Nanobody mutations against an Imm8 family immunity protein

The nanobody (VHH) covers a patch of β-strands on an Imm8 family immunity protein from Streptosporangiaceae, along with neighbouring acidic loops and part of a helix.

Target sequence: MRAEVKGFHSPDLAWGMEIPSGDCFGIVLQIFIGPIGGDGEESFDVLICTPDYLQKQVRESGIVDGRHHLIIDTFDHQKIEYYIQKRVASIESETWDRLAEKLGRIGLWEYEDYED

Starting nanobody: QVQLVETGGGLVQAGGSLRLSCVASGGISRISRMGWFRQAPGKERDFVAGIQLYRGGTYYQDSVKGRFTISRDNAKNTVYLQMNSLKPEDTAVYYCKARKFMDPSSPTGDAVWGRGTLVTVSS

Here is the predicted structure of the unmutated complex.
Amino acid sequence: MRAEVKGFHSPDLAWGMEIPSGDCFGIVLQIFIGPIGGDGEESFDVLICTPDYLQKQVRESGIVDGRHHLIIDTFDHQKIEYYIQKRVASIESETWDRLAEKLGRIGLWEYEDYED
Amino acid sequence: QVQLVETGGGLVQAGGSLRLSCVASGGISRISRMGWFRQAPGKERDFVAGIQLYRGGTYYQDSVKGRFTISRDNAKNTVYLQMNSLKPEDTAVYYCKARKFMDPSSPTGDAVWGRGTLVTVSS
Repeated sequence: MRAEVKGFHSPDLAWGMEIPSGDCFGIVLQIFIGPIGGDGEESFDVLICTPDYLQKQVRESGIVDGRHHLIIDTFDHQKIEYYIQKRVASIESETWDRLAEKLGRIGLWEYEDYED
Repeated sequence: QVQLVETGGGLVQAGGSLRLSCVASGGISRISRMGWFRQAPGKERDFVAGIQLYRGGTYYQDSVKGRFTISRDNAKNTVYLQMNSLKPEDTAVYYCKARKFMDPSSPTGDAVWGRGTLVTVSS
């Protein structure tokens, strides 16, 4: 079983239309991923940030885990989407649950809360 | 701060219906998903139903599939649980839960819980 990206959304900006200003930003991206050619999707979220933003956060909190971060220098919707799509396409598994666990390496899986 | 208030609980006969409401207030733009959990006396809190707020994807525990429906009214910042064909086994306190988007200080996103609403299903 393989997956594909079904869509993107951000609570921080209009994805596909807006670009963050400056060199110090962090935005959340929801990545909707589901079975290739099939119905259904689940979200896998990442934080897209610049090195300056990450440094600021480390200074404020002392430690940042760094999991599910995409660290970039220049904001480019197409470059970010291509990178994510390529990583998603490289993953396969026997079942959706197993595939979603591997996709959890890319982004924070929405159903981690509902697990036993 | 996100706050959740549940309403709609009560006493109902087996086979009856109830509709629970959960009204969210505060930083509602930062909520990524909402759901319902329930806790029967002497039992652990169990997942019932969830909804992804942007694209509307829904998920249900097997024991409630076909009987319960989760939905959202975006204009009212409210999530509903329509409960049909109720059974005595559905008797529990029902809790609304919201999960916020991740950020650097909360890499898994913070959860917010309501205070709960009691549902009693009599035979």

Numbering runs sequentially along each chain, with no antibody scheme, and residues belong to the binder unless marked as the target's. All structures and mutation effects here come from computational prediction, and none has been measured. Each mutant is made from, and compared with, the best design so far.

1. G56S, in CDR2, lowers predicted affinity. Neither glycine nor serine holds a steady contact here. Elsewhere, R33 loses its salt bridge to target D113 and R55 stops packing against target E41, so the cost may be indirect, through the shape of the loop.

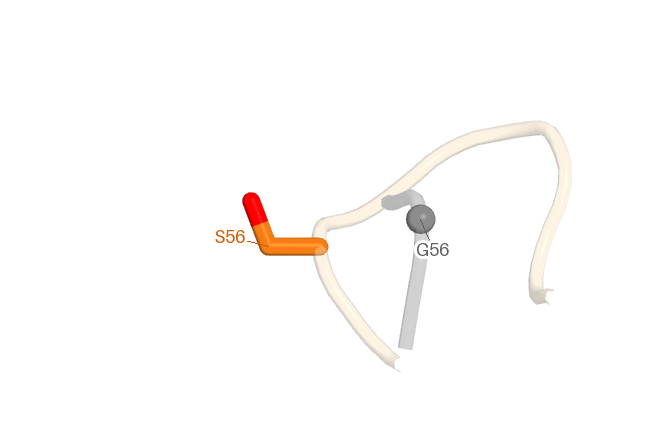
G56S, with no target residue near enough to draw; close-ups show old side chains in gray, new ones in orange and target residues in blue. In every panel, a dashed line is a polar contact in that particular model; the text goes by what most predictions agree on, which may be fewer bonds.

2. R30V+M102K+T108F makes the modelled interaction much weaker, and no reliable binding mode emerges. The mutant removes the CDR1 salt bridge from R30 to target D12, puts a charge where M102 in CDR3 lies against target D45 and V46, and enlarges a CDR3 residue that only grazes target L108. Any of these could be responsible.

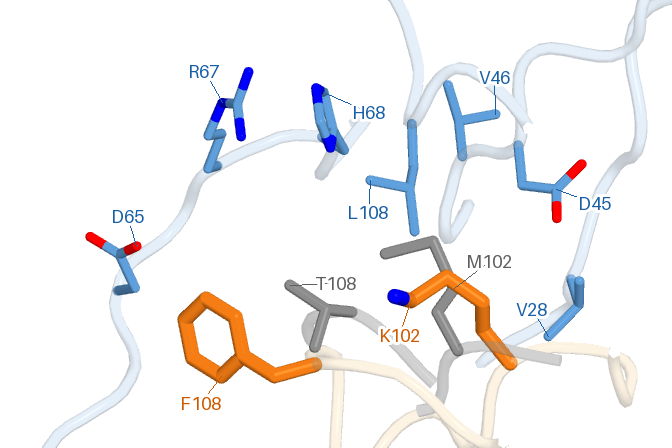
M102K and T108F near target V28, D45, V46, H68 and L108.

3. With R55M in CDR2, predicted affinity falls. Methionine keeps the packing against target F32 but cannot replace arginine's salt bridge to target E41. That loss probably contributes, as may the broken link from R33 to target D113.

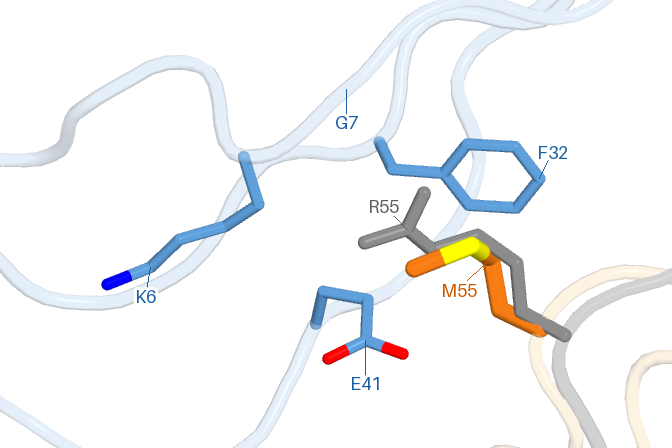
R55M beside target F32 and E41.

4. Y54N, also in CDR2, weakens the modelled interaction. Both side chains touch target H9 and F32, so the contacts alone do not explain it. A broad ring may suit these aromatic neighbours better than a small amide.

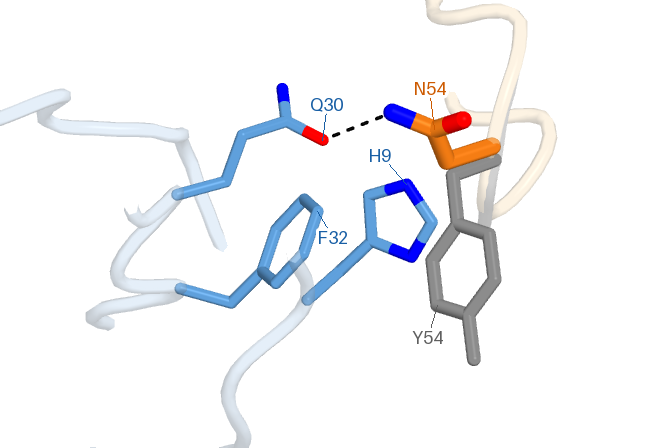
Y54N with target H9, Q30 and F32.

5. R99L, in CDR3, sends predicted affinity sharply down. The complex can no longer be placed with confidence. Arginine forms a salt bridge with target D113, and a purely hydrophobic replacement is probably a poor neighbour for that acidic loop.

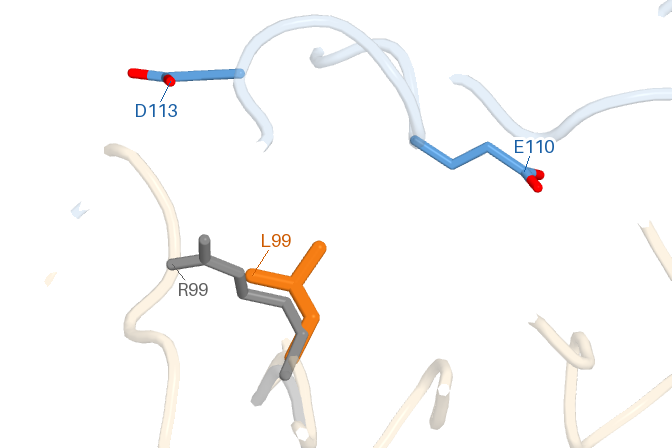
R99L near target E110 and D113.

6. F101N, in CDR3, leaves the modelled interaction far weaker, with no dependable docking position. The phenylalanine ring rests on target P11, V28 and Q30. Asparagine is smaller and polar, and likely cannot cover this partly hydrophobic patch.

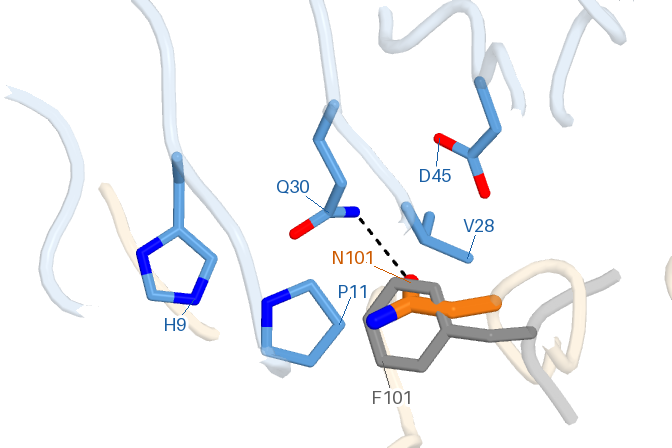
F101N among target H9, P11, V28, Q30 and D45.

7. After S29N in CDR1, predicted affinity is essentially unchanged. Both residues merely brush target P11, which fits a peripheral position. The starting sequence remains the best design so far.

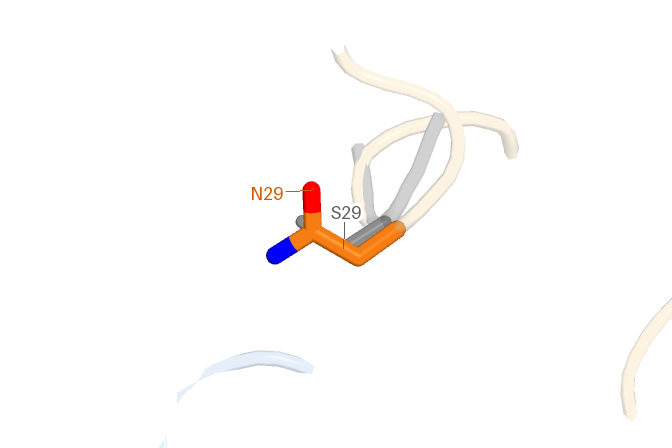
S29N, with no target residue close enough to show.

8. R33K+P104D+P107T brings a large fall in predicted affinity. In CDR1, K33 pairs with target E110 and hydrogen-bonds to target Y111, giving up arginine's bonds to target D113 and the E110 backbone. In CDR3, D104 hydrogen-bonds to target Y53 and Q57 but leaves target L47, while T107 meets target D65. The new polar contacts apparently do not repay the losses, though no single mutation can be blamed.

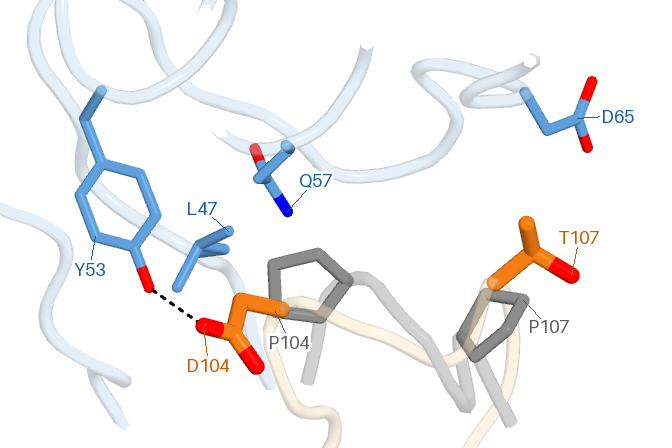
P104D and P107T with target L47, Y53, Q57 and D65.

9. S32Y, in CDR1, greatly weakens the modelled interaction, and the binder's placement becomes uncertain. Serine only just reaches target Q30. A light contact need not mean spare room, and the tyrosine ring may simply not fit.

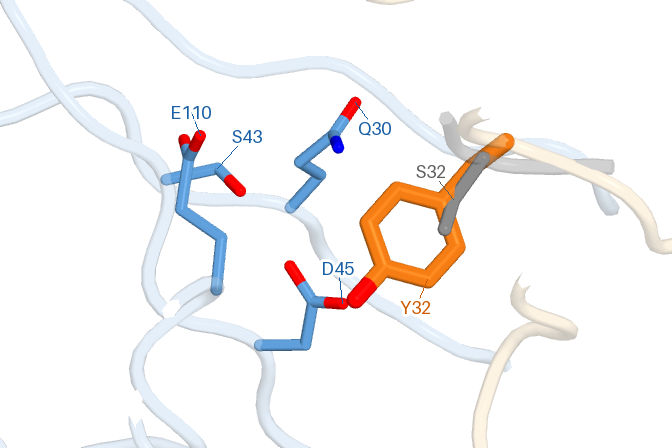
S32Y near target Q30, S43, D45 and E110.

10. R99H leaves predicted affinity about level. Histidine packs against target D113 without a salt bridge, and K97 also loses its bridge to that residue. Set beside R99L, this suggests that position 99 needs polar character more than a full positive charge.

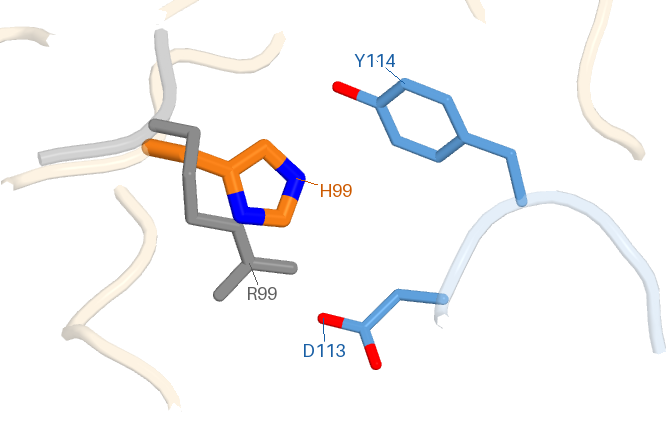
R99H beside target D113 and Y114.

11. With F101V, the modelled interaction gets weaker. Valine still touches target P11 and Q30 but no longer reaches target V28. The binder shifts, and R33 and K97 lose their salt bridges to target D113. Valine costs less than asparagine, so both hydrophobicity and size seem to matter here.

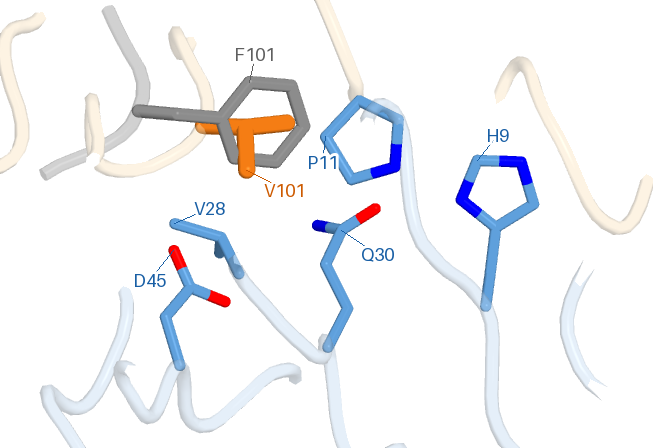
F101V among target H9, P11, V28, Q30 and D45.

12. M102F makes no real difference to predicted affinity. The ring spreads over target D45, L47, H68, H69 and L108, and its backbone hydrogen-bonds to target D45. Meanwhile, R33 and K97 lose their salt bridges to target D113, which may cancel the gain from wider packing.

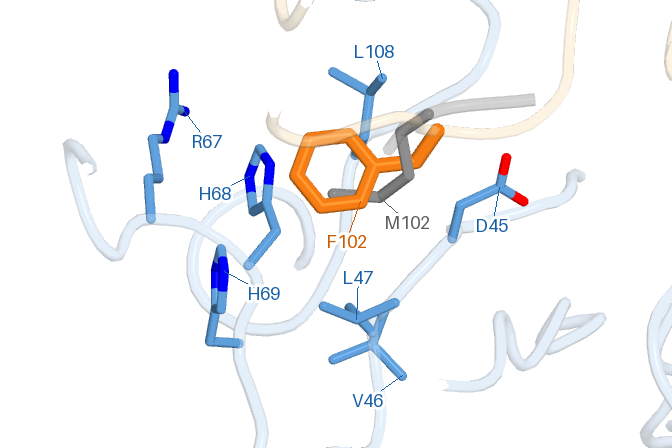
M102F with target D45, V46, L47, H68, H69 and L108.

13. R55G+G56S+P107L raises predicted affinity, and this mutant becomes the best design so far. The R55 salt bridge to target E41 is gone, but S56 now hydrogen-bonds to E41, including through a backbone contact. L107 packs against target H69, where proline only grazed target L108, and M102 gains target L47. G56S alone is unfavourable, so glycine at 55 may let the loop bring the serine into reach. The gain could equally come from L107.

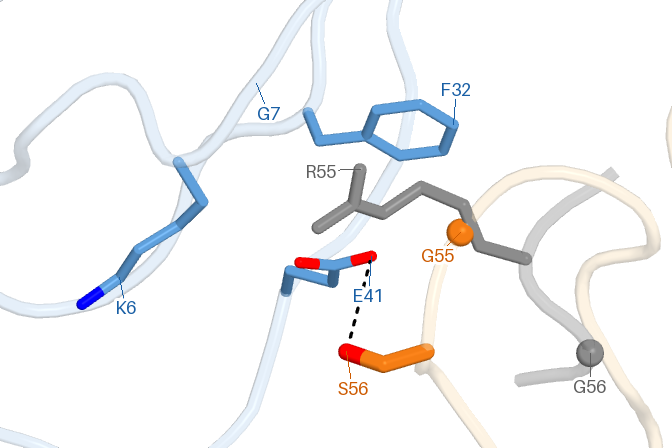
R55G and G56S near target F32 and E41.

14. S105G, in CDR3, lowers predicted affinity. Serine skims target Q57 and glycine skims target V64, so little changes directly. However, M102 loses its backbone hydrogen bond to target D45 and P104 leaves target V28, perhaps because glycine loosens the loop.

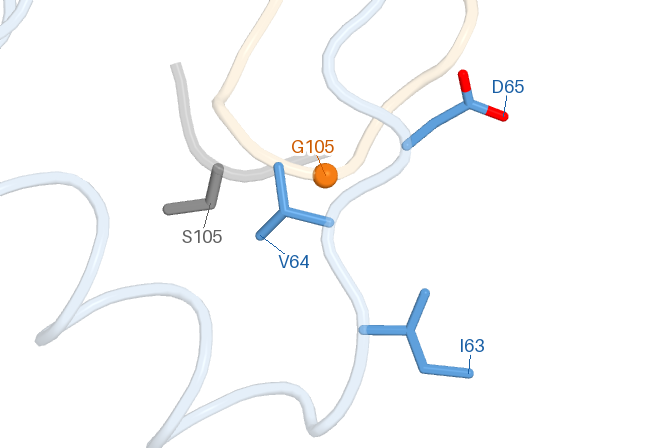
S105G near target I63, V64 and D65, with the old binder laid onto the new pose.

15. R99K+P104I+L107S weakens the modelled interaction. K99 keeps the salt bridge to target D113 but not arginine's bridge to target E112. I104 packs widely, against target L47, Y53, Q57, V64 and H69, whereas S107 gives up leucine's contact with target H69. M102 also loses its hydrogen bond to target D45. The three effects cannot be separated.

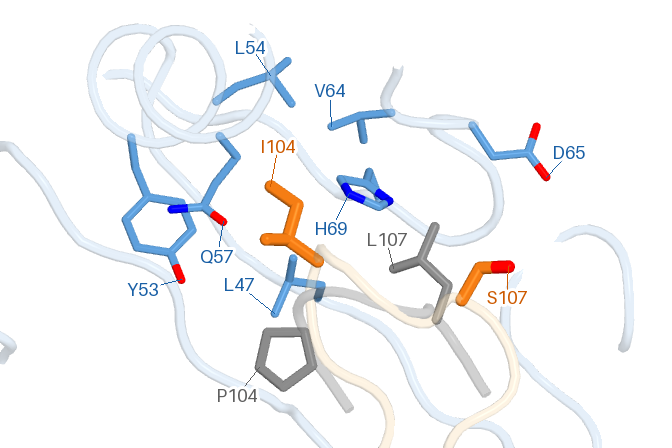
P104I and L107S with target L47, Y53, Q57, V64, D65 and H69.

16. With Q52L in CDR2, predicted affinity rises, and the mutation is carried forward. Glutamine hydrogen-bonds to target Q30, S43 and E110 and touches target F32. Leucine gives up those bonds and packs against target F32, E41 and S43. Burying a polar group costs it its bonds to water, so a well-fitting hydrophobic side chain may be the better trade beside this ring.

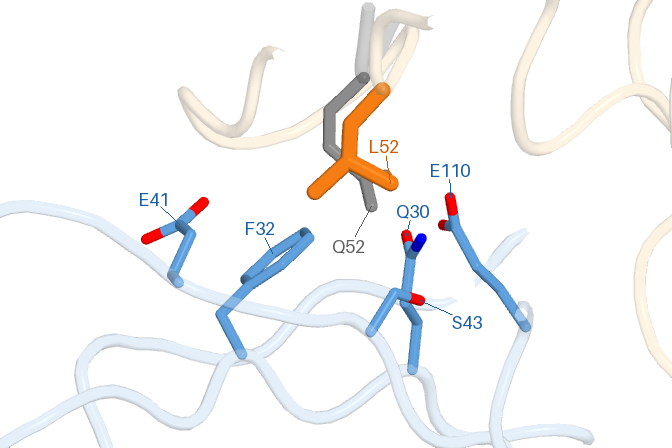
Q52L among target Q30, F32, E41, S43 and E110.

17. L52I makes the modelled interaction weaker. Isoleucine retains target F32 but loses target E41 and S43. The two side chains are isomers, so shape is the likely cause, with isoleucine branching closer to the backbone. Leucine stays.

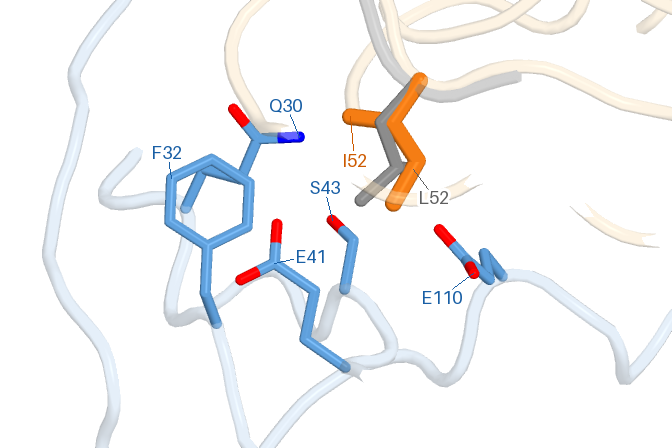
L52I among target Q30, F32, E41, S43 and E110.

18. After Y59K in CDR2, predicted affinity falls. Tyrosine hydrogen-bonds to the backbone of target E41 and lies against target E110. Lysine instead forms salt bridges with target E42 and D97, while M102 and P104 lose contacts in CDR3. Exposed charge pairs may be worth less than the fit of the tyrosine.

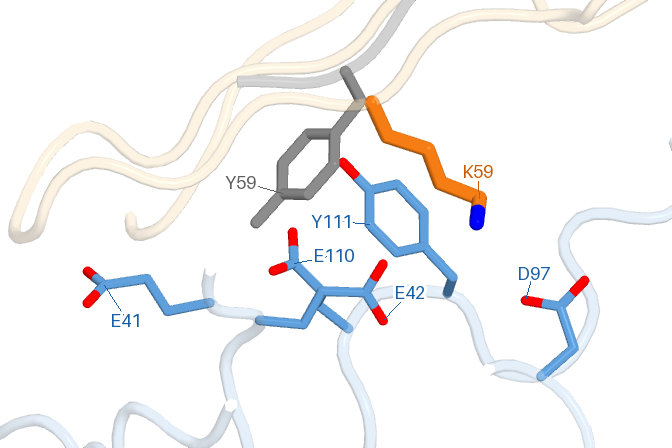
Y59K with target E41, E42, D97, E110 and Y111.

19. G57I+P104G+G109R causes a steep drop in predicted affinity. In CDR2, I57 packs against target F32 and E41, but the binder shifts and S56 loses its hydrogen bonds to E41. In CDR3, G104 forfeits proline's packing on target V28 and L47, and R109 hardly reaches target E112 and D113. Changes in backbone flexibility may disturb both loops, but no one cause is isolated.

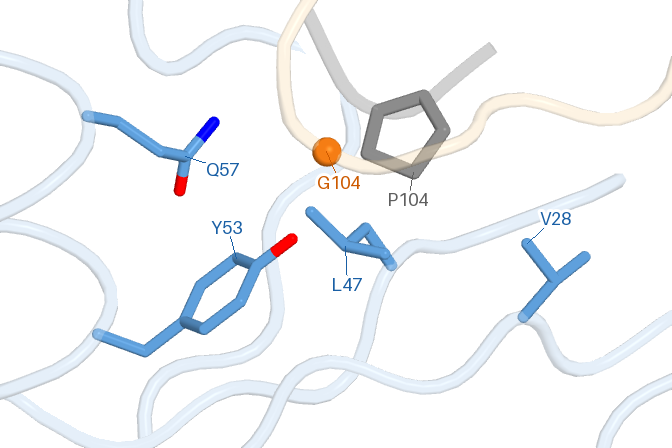
P104G near target V28, L47, Y53 and Q57.

The best design overall is mutant 16, which carries Q52L+R55G+G56S+P107L. Its interface is modelled with confidence, and its predicted affinity is far above that of the starting nanobody.

Final nanobody: QVQLVETGGGLVQAGGSLRLSCVASGGISRISRMGWFRQAPGKERDFVAGILLYGSGTYYQDSVKGRFTISRDNAKNTVYLQMNSLKPEDTAVYYCKARKFMDPSSLTGDAVWGRGTLVTVSS

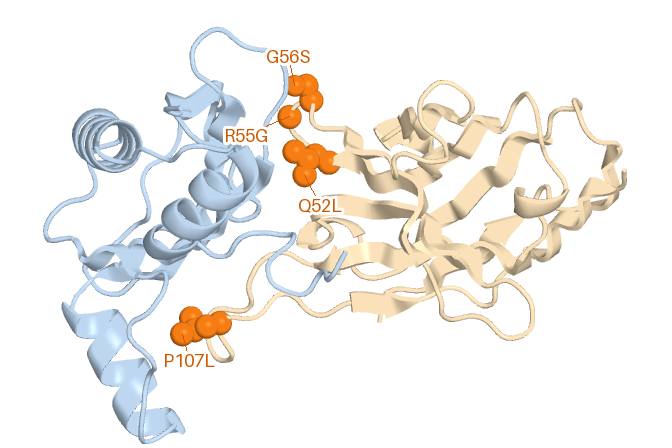
The whole final complex, with the target in pale blue, the binder in pale orange and side chains that differ from the start as orange spheres.

On this target, the predictions favour hydrophobic packing over the strands and polar partners for the acidic loops. In CDR3, position 101 wants a large ring over target H9, P11, V28 and Q30. Position 102 accepts methionine or phenylalanine near target D45 and L47. P104 against target V28 and L47, and L107 against target H69, extend this surface, although both positions are tested only in combinations. Position 99 takes arginine or histidine beside target D113.

In CDR2, the predictions favour leucine at 52 against target F32, tyrosine at 54 against target H9, and tyrosine at 59 against target E110. Target E41 appears to want a polar partner, either R55 or S56 as it sits next to G55. In CDR1, R30 and R33 pair with target D12 and E110, though neither is mutated alone.

The predictions argue against tyrosine at 32, isoleucine at 52, lysine at 59, leucine at 99, smaller side chains at 54 or 101, and glycine at 105. Extra salt bridges or wider packing at one position do not reliably raise predicted affinity when contacts elsewhere are lost.